The target was bacterial cyclic pyranopterin monophosphate synthase.

Target sequence: MEKKLSHINASGNAEMVDVSEKQVSSRIAIASGRVLFPTEVYKELRQQDFLGKKGSIVQTAVIAGIQGVKKTSELIPLCHQINLTKIDVDIVPGDNQFLITCTVKCDGKTGVEMEALTGVSVAALTLYDMCKALSQDIVISTIQLERKSGGKNDYER

Starting minibinder sequence: GDELERLFREVESLARQLAEEGVEDEDLAEAAQLAQQAWQMLVDDPALAANETVRRAAREFFRSIIALFRRELRKARRRR

Co-folded model of the target and the binder:
Amino acid sequence: MEKKLSHINASGNAEMVDVSEKQVSSRIAIASGRVLFPTEVYKELRQQDFLGKKGSIVQTAVIAGIQGVKKTSELIPLCHQINLTKIDVDIVPGDNQFLITCTVKCDGKTGVEMEALTGVSVAALTLYDMCKALSQDIVISTIQLERKSGGKNDYER
Amino acid sequence: GDELERLFREVESLARQLAEEGVEDEDLAEAAQLAQQAWQMLVDDPALAANETVRRAAREFFRSIIALFRRELRKARRRR
């Protein structure tokens, strides 16, 4: 908050030097996204309790989302590797859709919004991939940042 | 020991039993491959493996594969 400028000029008087203190802080980001299904396709998935021939489509997509978060620096140019303290991918069935939420935390000087967005994106692609035999009309929609905090400029949607 | 290791080893055991029963199913083979990949991710990154929300997700994932493989194994043995 407060900037202090300190500098000693040629006359020996102290001058304030701008010391931008960017503290290591607990940073969090939350992103969300949706995978939308035609009504009859979703009805069939619900009747099968969201189990595919390769197991739970939800649990598989959760694991893939976690892998996506971990690999963000490999996928997104200019993103640096960050040591994360929390990764939580949650997928909730809804009205003809899955709602995906990814929460990521770190202790650091850099926000983790790209990690959260990547986790959502990979989970969504995995849901699409596991269900694509049922329809080409599945839509990945509304991938967005919901919240970030712990940095200079917090955000809440 | 570790719960996730026990669950993964159960997946491996059931996959072997399915093979011994002559089950040749591409979807089941892919499920086993997914389980192996998830396990390798945890082995390769101990900090990730220690993360409690990641551990919960892995637990549920492995359990879903175990349930699938047990069901398919019962089907195969009923047809003998």

All structures and binding effects described here were predicted by computation, and none was measured in an experiment.

The first step made the substitution L68E in the starting design, which served as the template. Leu68, in the binder's fourth helix, had rested against target Lys54. Our model suggested that L68E hindered recognition of the target. Glu68 lay against target Lys53 instead, as did binder Leu28, while binder Asp25 formed a salt bridge with that lysine. These additions apparently did not make up for losing the nonpolar contact with Lys54.

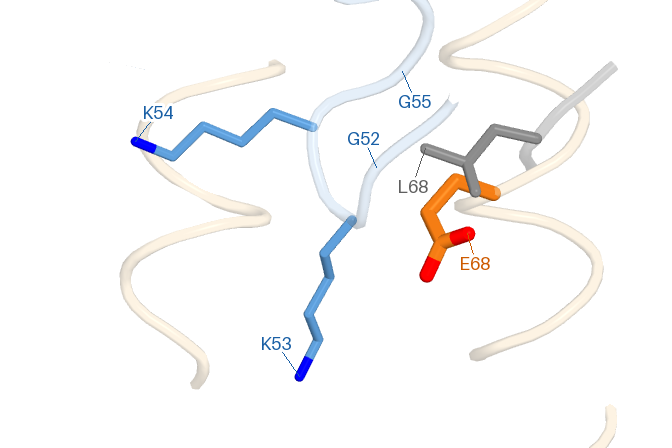
L68E is shown with the old side chain in gray, the new one in orange, and target residues, including Lys53 and Lys54, in blue. In every panel, a dashed line is a polar contact in that particular model; the text counts only contacts that most of the models share.

Next, M41L replaced a methionine in the binder's second helix that lay against target Ile66 and Gln67. The substitution was likely a major setback, and the binder could no longer be placed reliably on the target. Leucine is also hydrophobic, but it is shorter and branched, so reach and shape probably mattered here.

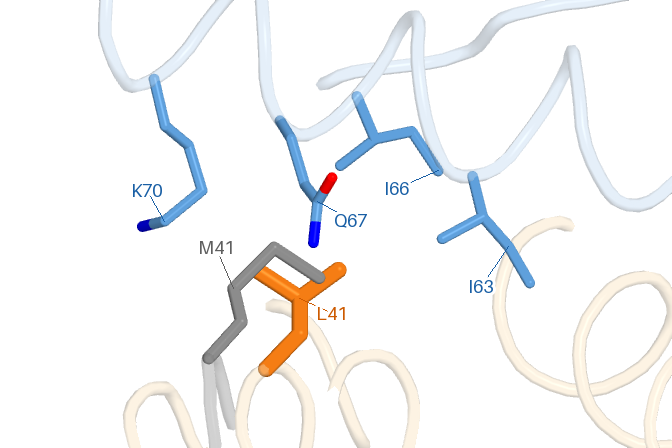
M41L is shown beside target Ile63, Ile66, Gln67 and Lys70.

In the binder's third helix, L48F changed a leucine that contacted target Ile87. Relative to the template, it was predicted to be highly detrimental to binding. No dependable bound arrangement emerged, perhaps because the rigid ring was too large for the space leucine had occupied.

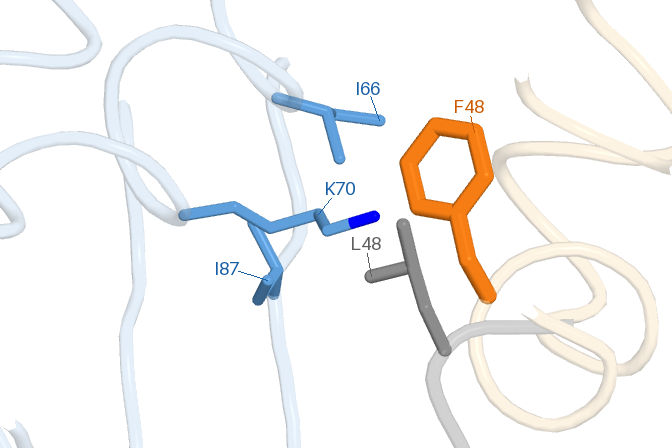
L48F appears with target Ile66, Lys70 and Ile87.

L28D altered a second-helix leucine that only grazed target Lys53. Our model suggested that it severely hindered recognition, and the binder's position became uncertain. So faint a contact hardly explained the loss. Leucine may have supported the binder's own fold, a role poorly suited to a charged residue with little tendency to form helices.

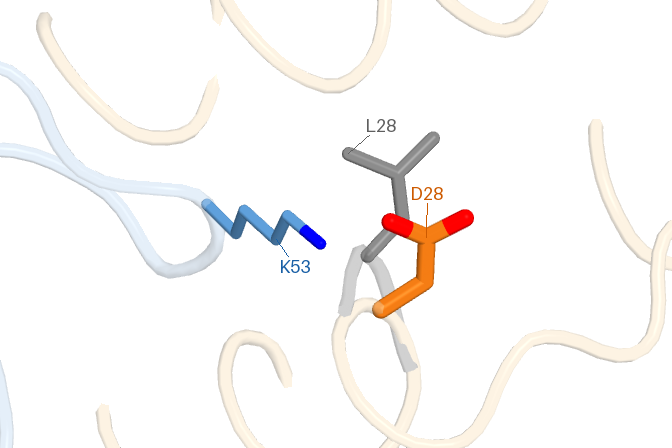
L28D is shown near target Lys53.

At the same position, L28V exchanged the leucine at the edge of target Lys53 for valine. This was likely a setback, though a smaller one. Val28 made no consistent target contact, while binder Leu68 picked up Lys53. Valine may have preserved some of leucine's nonpolar packing, but its shorter, beta-branched side chain probably suited the helix less well.

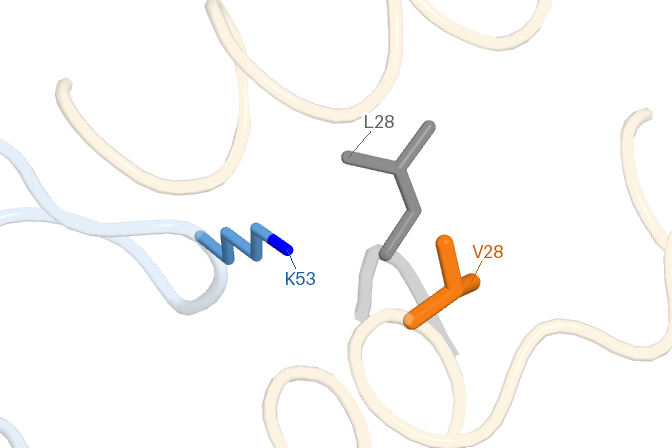
L28V is shown near target Lys53.

M41N put asparagine in place of the binder methionine that met target Ile66 and Gln67. Compared with the template, it was likely very detrimental to binding. The model found no convincing complex. A short, polar amide presumably could neither reach as far as methionine nor cover the isoleucine's hydrophobic surface.

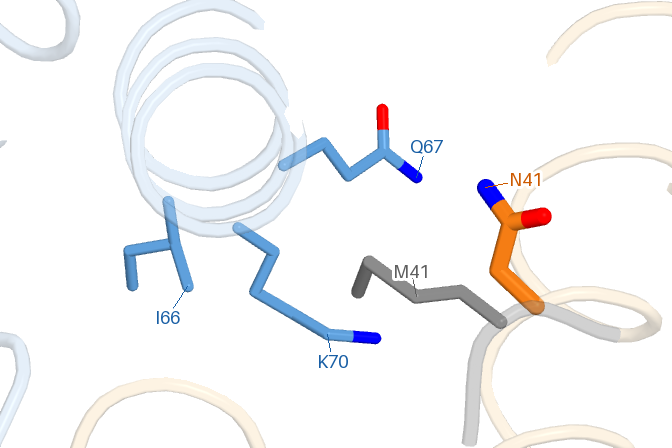
M41N appears beside target Ile66, Gln67 and Lys70.

M41Q offered glutamine to the same target residues, Ile66 and Gln67. Our model suggested that it greatly hindered recognition, again leaving the binder without a reliable placement. Glutamine is close to methionine in length, so the three substitutions together implied that the site needed a side chain both long and nonpolar.

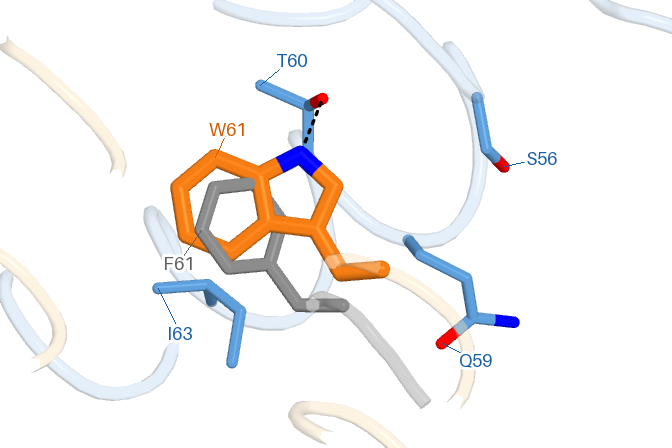
M41Q is drawn with target Ile66, Gln67 and Lys70.

F61W enlarged a ring in the binder's fourth helix that sat against target Gln59, Thr60 and Ile63. It was likely a serious setback. Yet Trp61 kept those neighbors and added a hydrogen bond to Thr60, and binder Glu60 gained one to Gln59. The contacts did not explain the result, although fitting the larger ring may have introduced strain.

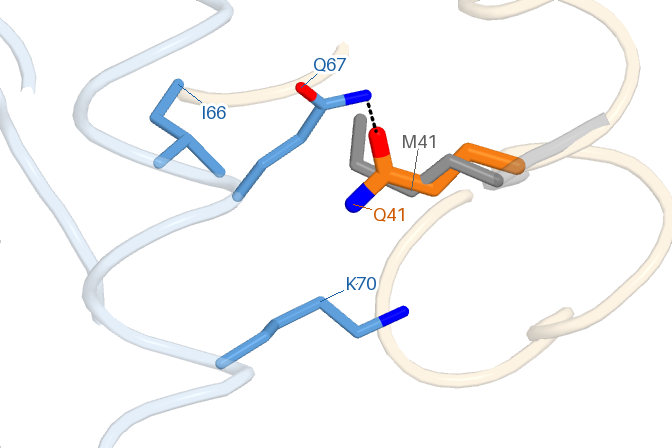
F61W is shown among target Ser56, Gln59, Thr60 and Ile63.

F61T replaced that phenylalanine, still facing target Gln59, Thr60 and Ile63, with a small polar residue. Against the template, it was predicted to be strongly detrimental to binding, and no trustworthy bound structure resulted. Threonine probably left much of the patch uncovered. Together with the tryptophan result, this pointed to a site closely matched to a phenyl ring.

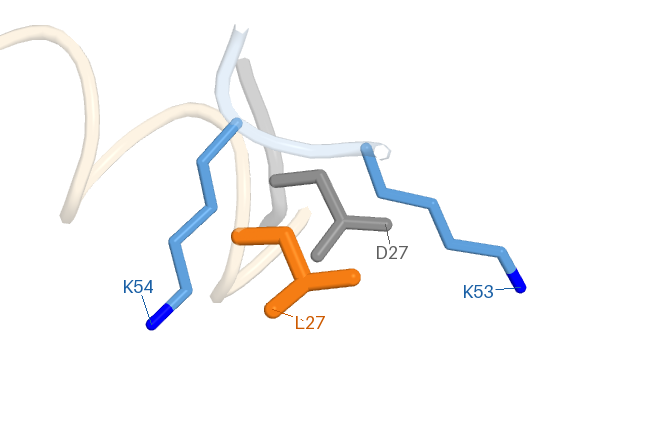
F61T appears with target Gln59, Thr60 and Ile63.

D27L removed the charge from a second-helix residue lying against Lys53 and Lys54 in a target loop. Our model suggested that it sharply hindered recognition, and the complex could not be defined with confidence. Although binder Asp27 had formed no salt bridge, its negative charge probably complemented the two lysines in a way leucine could not.

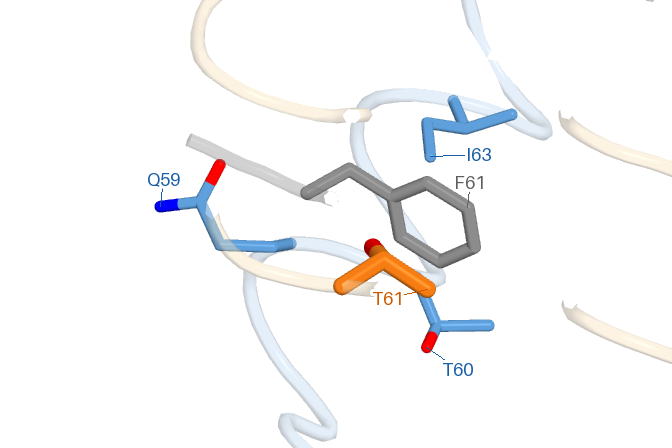
D27L is shown beside target Lys53 and Lys54.

The following step, E60I, changed a glutamate in the binder's fourth helix that leaned on target Gln59. It was likely a large setback. Ile60 still touched Gln59, so the contacts offered little explanation. A hydrophobic, beta-branched side chain may have been a poor match for a helical position beside a polar partner.

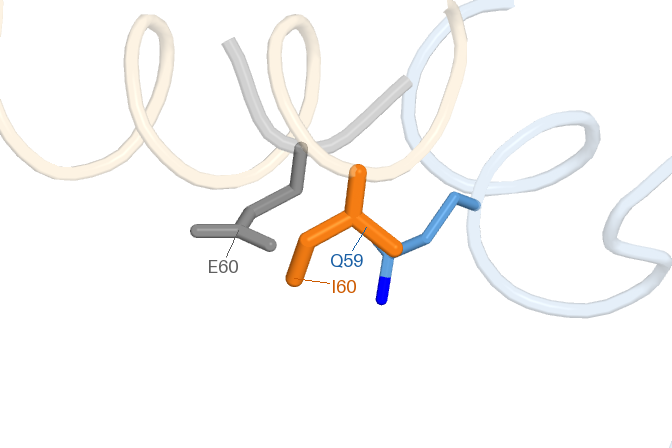
E60I is drawn next to target Gln59.

In the same helix, A58T enlarged an alanine that only brushed target Ile63. Relative to the template, it was likely very harmful to binding. Thr58 made the same marginal contact, leaving the cause unclear. One possibility was that the extra bulk and hydroxyl group disturbed the packing of the binder's helices.

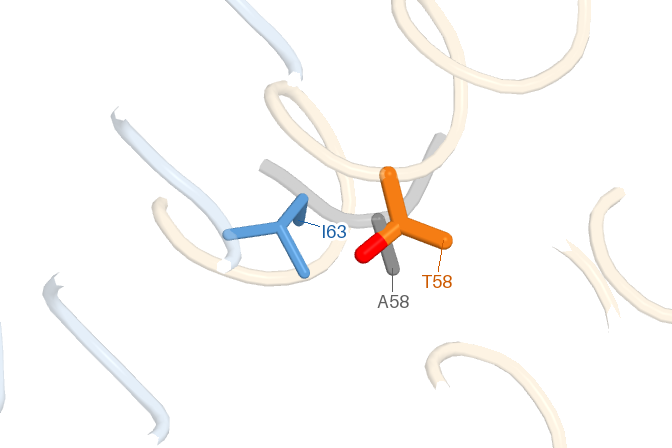
A58T appears near target Ile63.

Q37E converted an amide to an acid in the binder's second helix, where Gln37 made only glancing contact with target Gln67. Our model suggested that it enhanced recognition, and this variant became the template. Glu37 still scarcely reached Gln67, so no new contact accounted for the gain. Longer-range attraction to the target's lysines may have contributed.

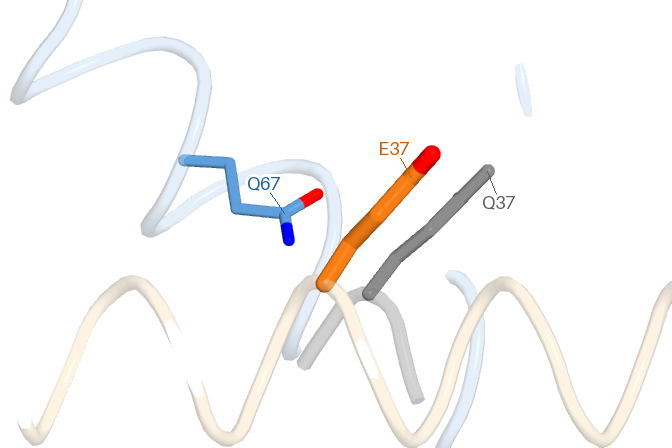
Q37E is shown near target Gln67.

With Glu37 retained, L34F changed another second-helix residue, a leucine that just skimmed target Thr60. It was likely a major improvement and was carried into the template. Phe34 settled against Thr60, Ile63, Ala64 and Gln67 along one face of a target helix. The broad ring probably filled space that leucine had left open, with the small Ala64 allowing a close approach.

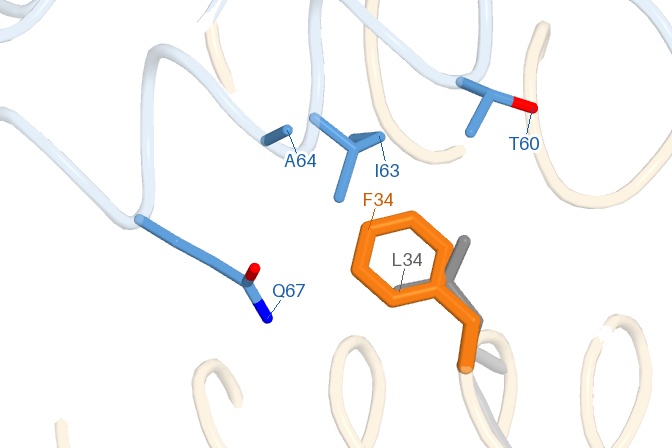
L34F is drawn with target Thr60, Ile63, Ala64 and Gln67.

A57W placed tryptophan in the binder's fourth helix, where alanine had lightly touched target Val62, Ile63 and Ile66. Compared with the template, it was predicted to be severely detrimental to binding. Trp57 contacted target Val58, Gln59 and Val62 and hydrogen-bonded to the Val89 backbone. Binder Leu48 also reached target Ile66, and binder Asn51 bonded to target Asp88. However, binder Asn51 and Thr53 lost their hydrogen bonds to the target backbone at Thr85 and Ile87, respectively. The bulky ring probably displaced these anchors, costing more than the new contacts returned.

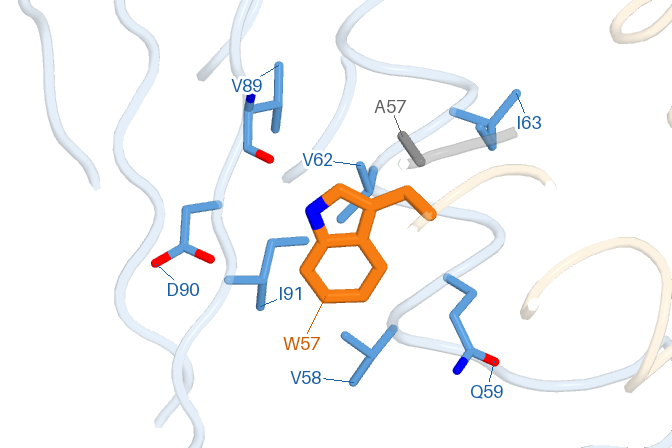
A57W is shown among target residues including Val58, Gln59, Val62 and Val89.

F34E substituted glutamate for the binder ring spanning target Thr60, Ile63, Ala64 and Gln67. Our model suggested that it hindered recognition, so Phe34 stayed. Glu34 only grazed target Lys54 and Thr60, although binder Ser64 gained a hydrogen bond to the backbone of target Ser56. Like leucine, glutamate apparently lacked the breadth to cover this helix face.

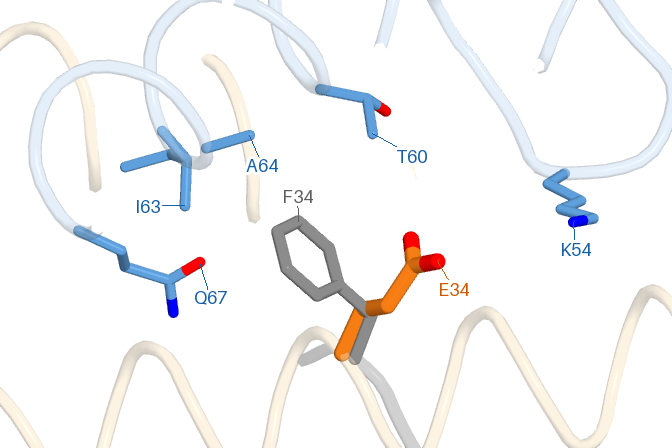
F34E appears with target Lys54, Thr60, Ile63, Ala64 and Gln67.

N51Q lengthened a binder loop residue that hydrogen-bonded to the backbone of target Thr85. It was likely an improvement and joined the template. Gln51 bonded instead to the backbone of target Leu84 and Ile87 and lay against Lys86, while binder Leu48 gained contact with target Ile66. The extra methylene group probably let the amide reach better-placed partners.

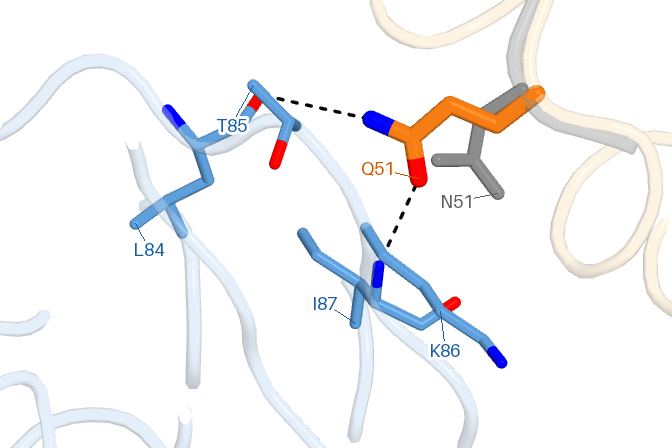
N51Q is shown alongside target Leu84, Thr85, Lys86 and Ile87.

E60S shortened binder Glu60, which in this template both touched target Gln59 and hydrogen-bonded to it. The substitution was likely neutral for binding and was not kept. Ser60 held the contact without the hydrogen bond, and binder Asp45 gained packing against target Lys70. That hydrogen bond thus seemed dispensable, and the contrast with isoleucine, tested in an earlier template, suggested that polarity mattered more than charge.

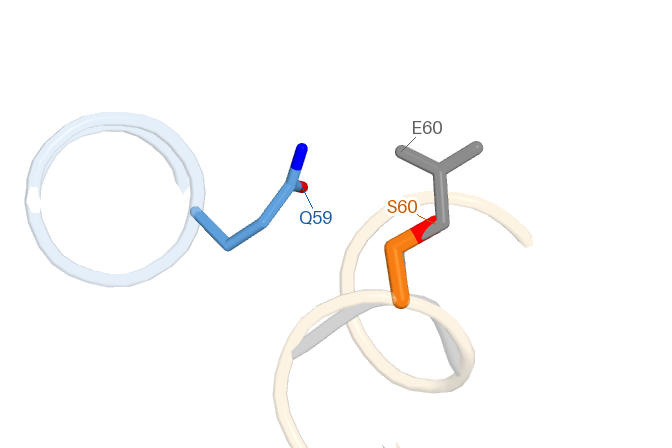
E60S is drawn beside target Gln59.

A31K put a long, positive side chain in the binder's second helix, where alanine had nestled against target Lys54. Our model suggested that it strongly hindered recognition. Lys31 kept that contact and bonded to the Lys54 backbone, but binder Leu48, Glu60 and Leu68 lost their packing against target Ile66, Gln59 and Lys54, respectively. Added bulk and repulsion between lysines may have shifted the whole binder.

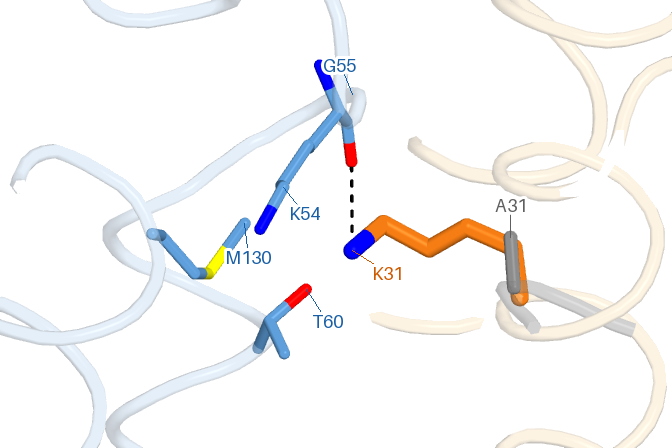
A31K appears with target Lys54, Gly55, Thr60 and Met130.

The best design in the series carried L34F/Q37E/N51Q. It was predicted to bind far better than the starting design, and its interface was modelled with confidence.

Final minibinder sequence: GDELERLFREVESLARQLAEEGVEDEDLAEAAQFAQEAWQMLVDDPALAAQETVRRAAREFFRSIIALFRRELRKARRRR

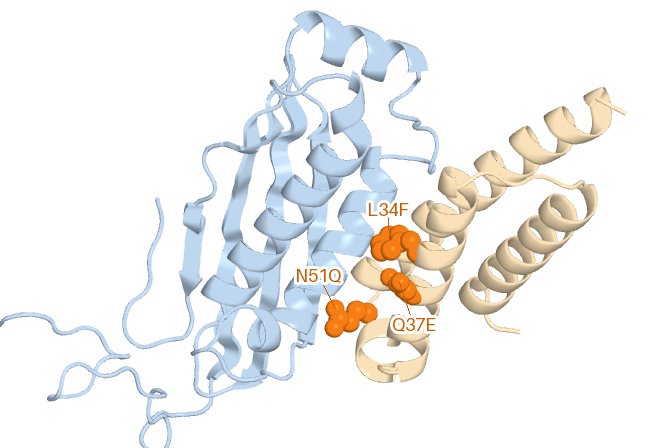
The whole final complex is shown with the target in pale blue, the binder in pale orange, and the L34F/Q37E/N51Q side chains as orange spheres.

Overall, the predictions favored a binder that covered the target helix from Gln59 to Lys70 with closely fitted nonpolar side chains: phenylalanine at binder positions 34 and 61, methionine at 41 and leucine at 48. Beside that patch, they favored polar anchors, with binder Gln51 and Thr53 hydrogen-bonding to the target backbone in the stretch from Leu84 to Ile87. Acidic residues suited the target's lysines, with binder Asp27 beside Lys53 and Lys54, Glu30 paired with Lys54, and Asp45 paired with Lys70. Glutamate was also preferred at binder position 37 and leucine at 28 and 68, while position 60 accepted either glutamate or serine.

The predictions argued against enlarging the binder's alanines at 31, 57 and 58, adding positive charge beside target Lys54, or making binder positions 27 and 60 hydrophobic. Even conservative substitutions fared poorly at 41, 48 and 61. Extra contacts alone were no assurance of better predicted binding, especially when they came at the expense of existing packing or backbone hydrogen bonds.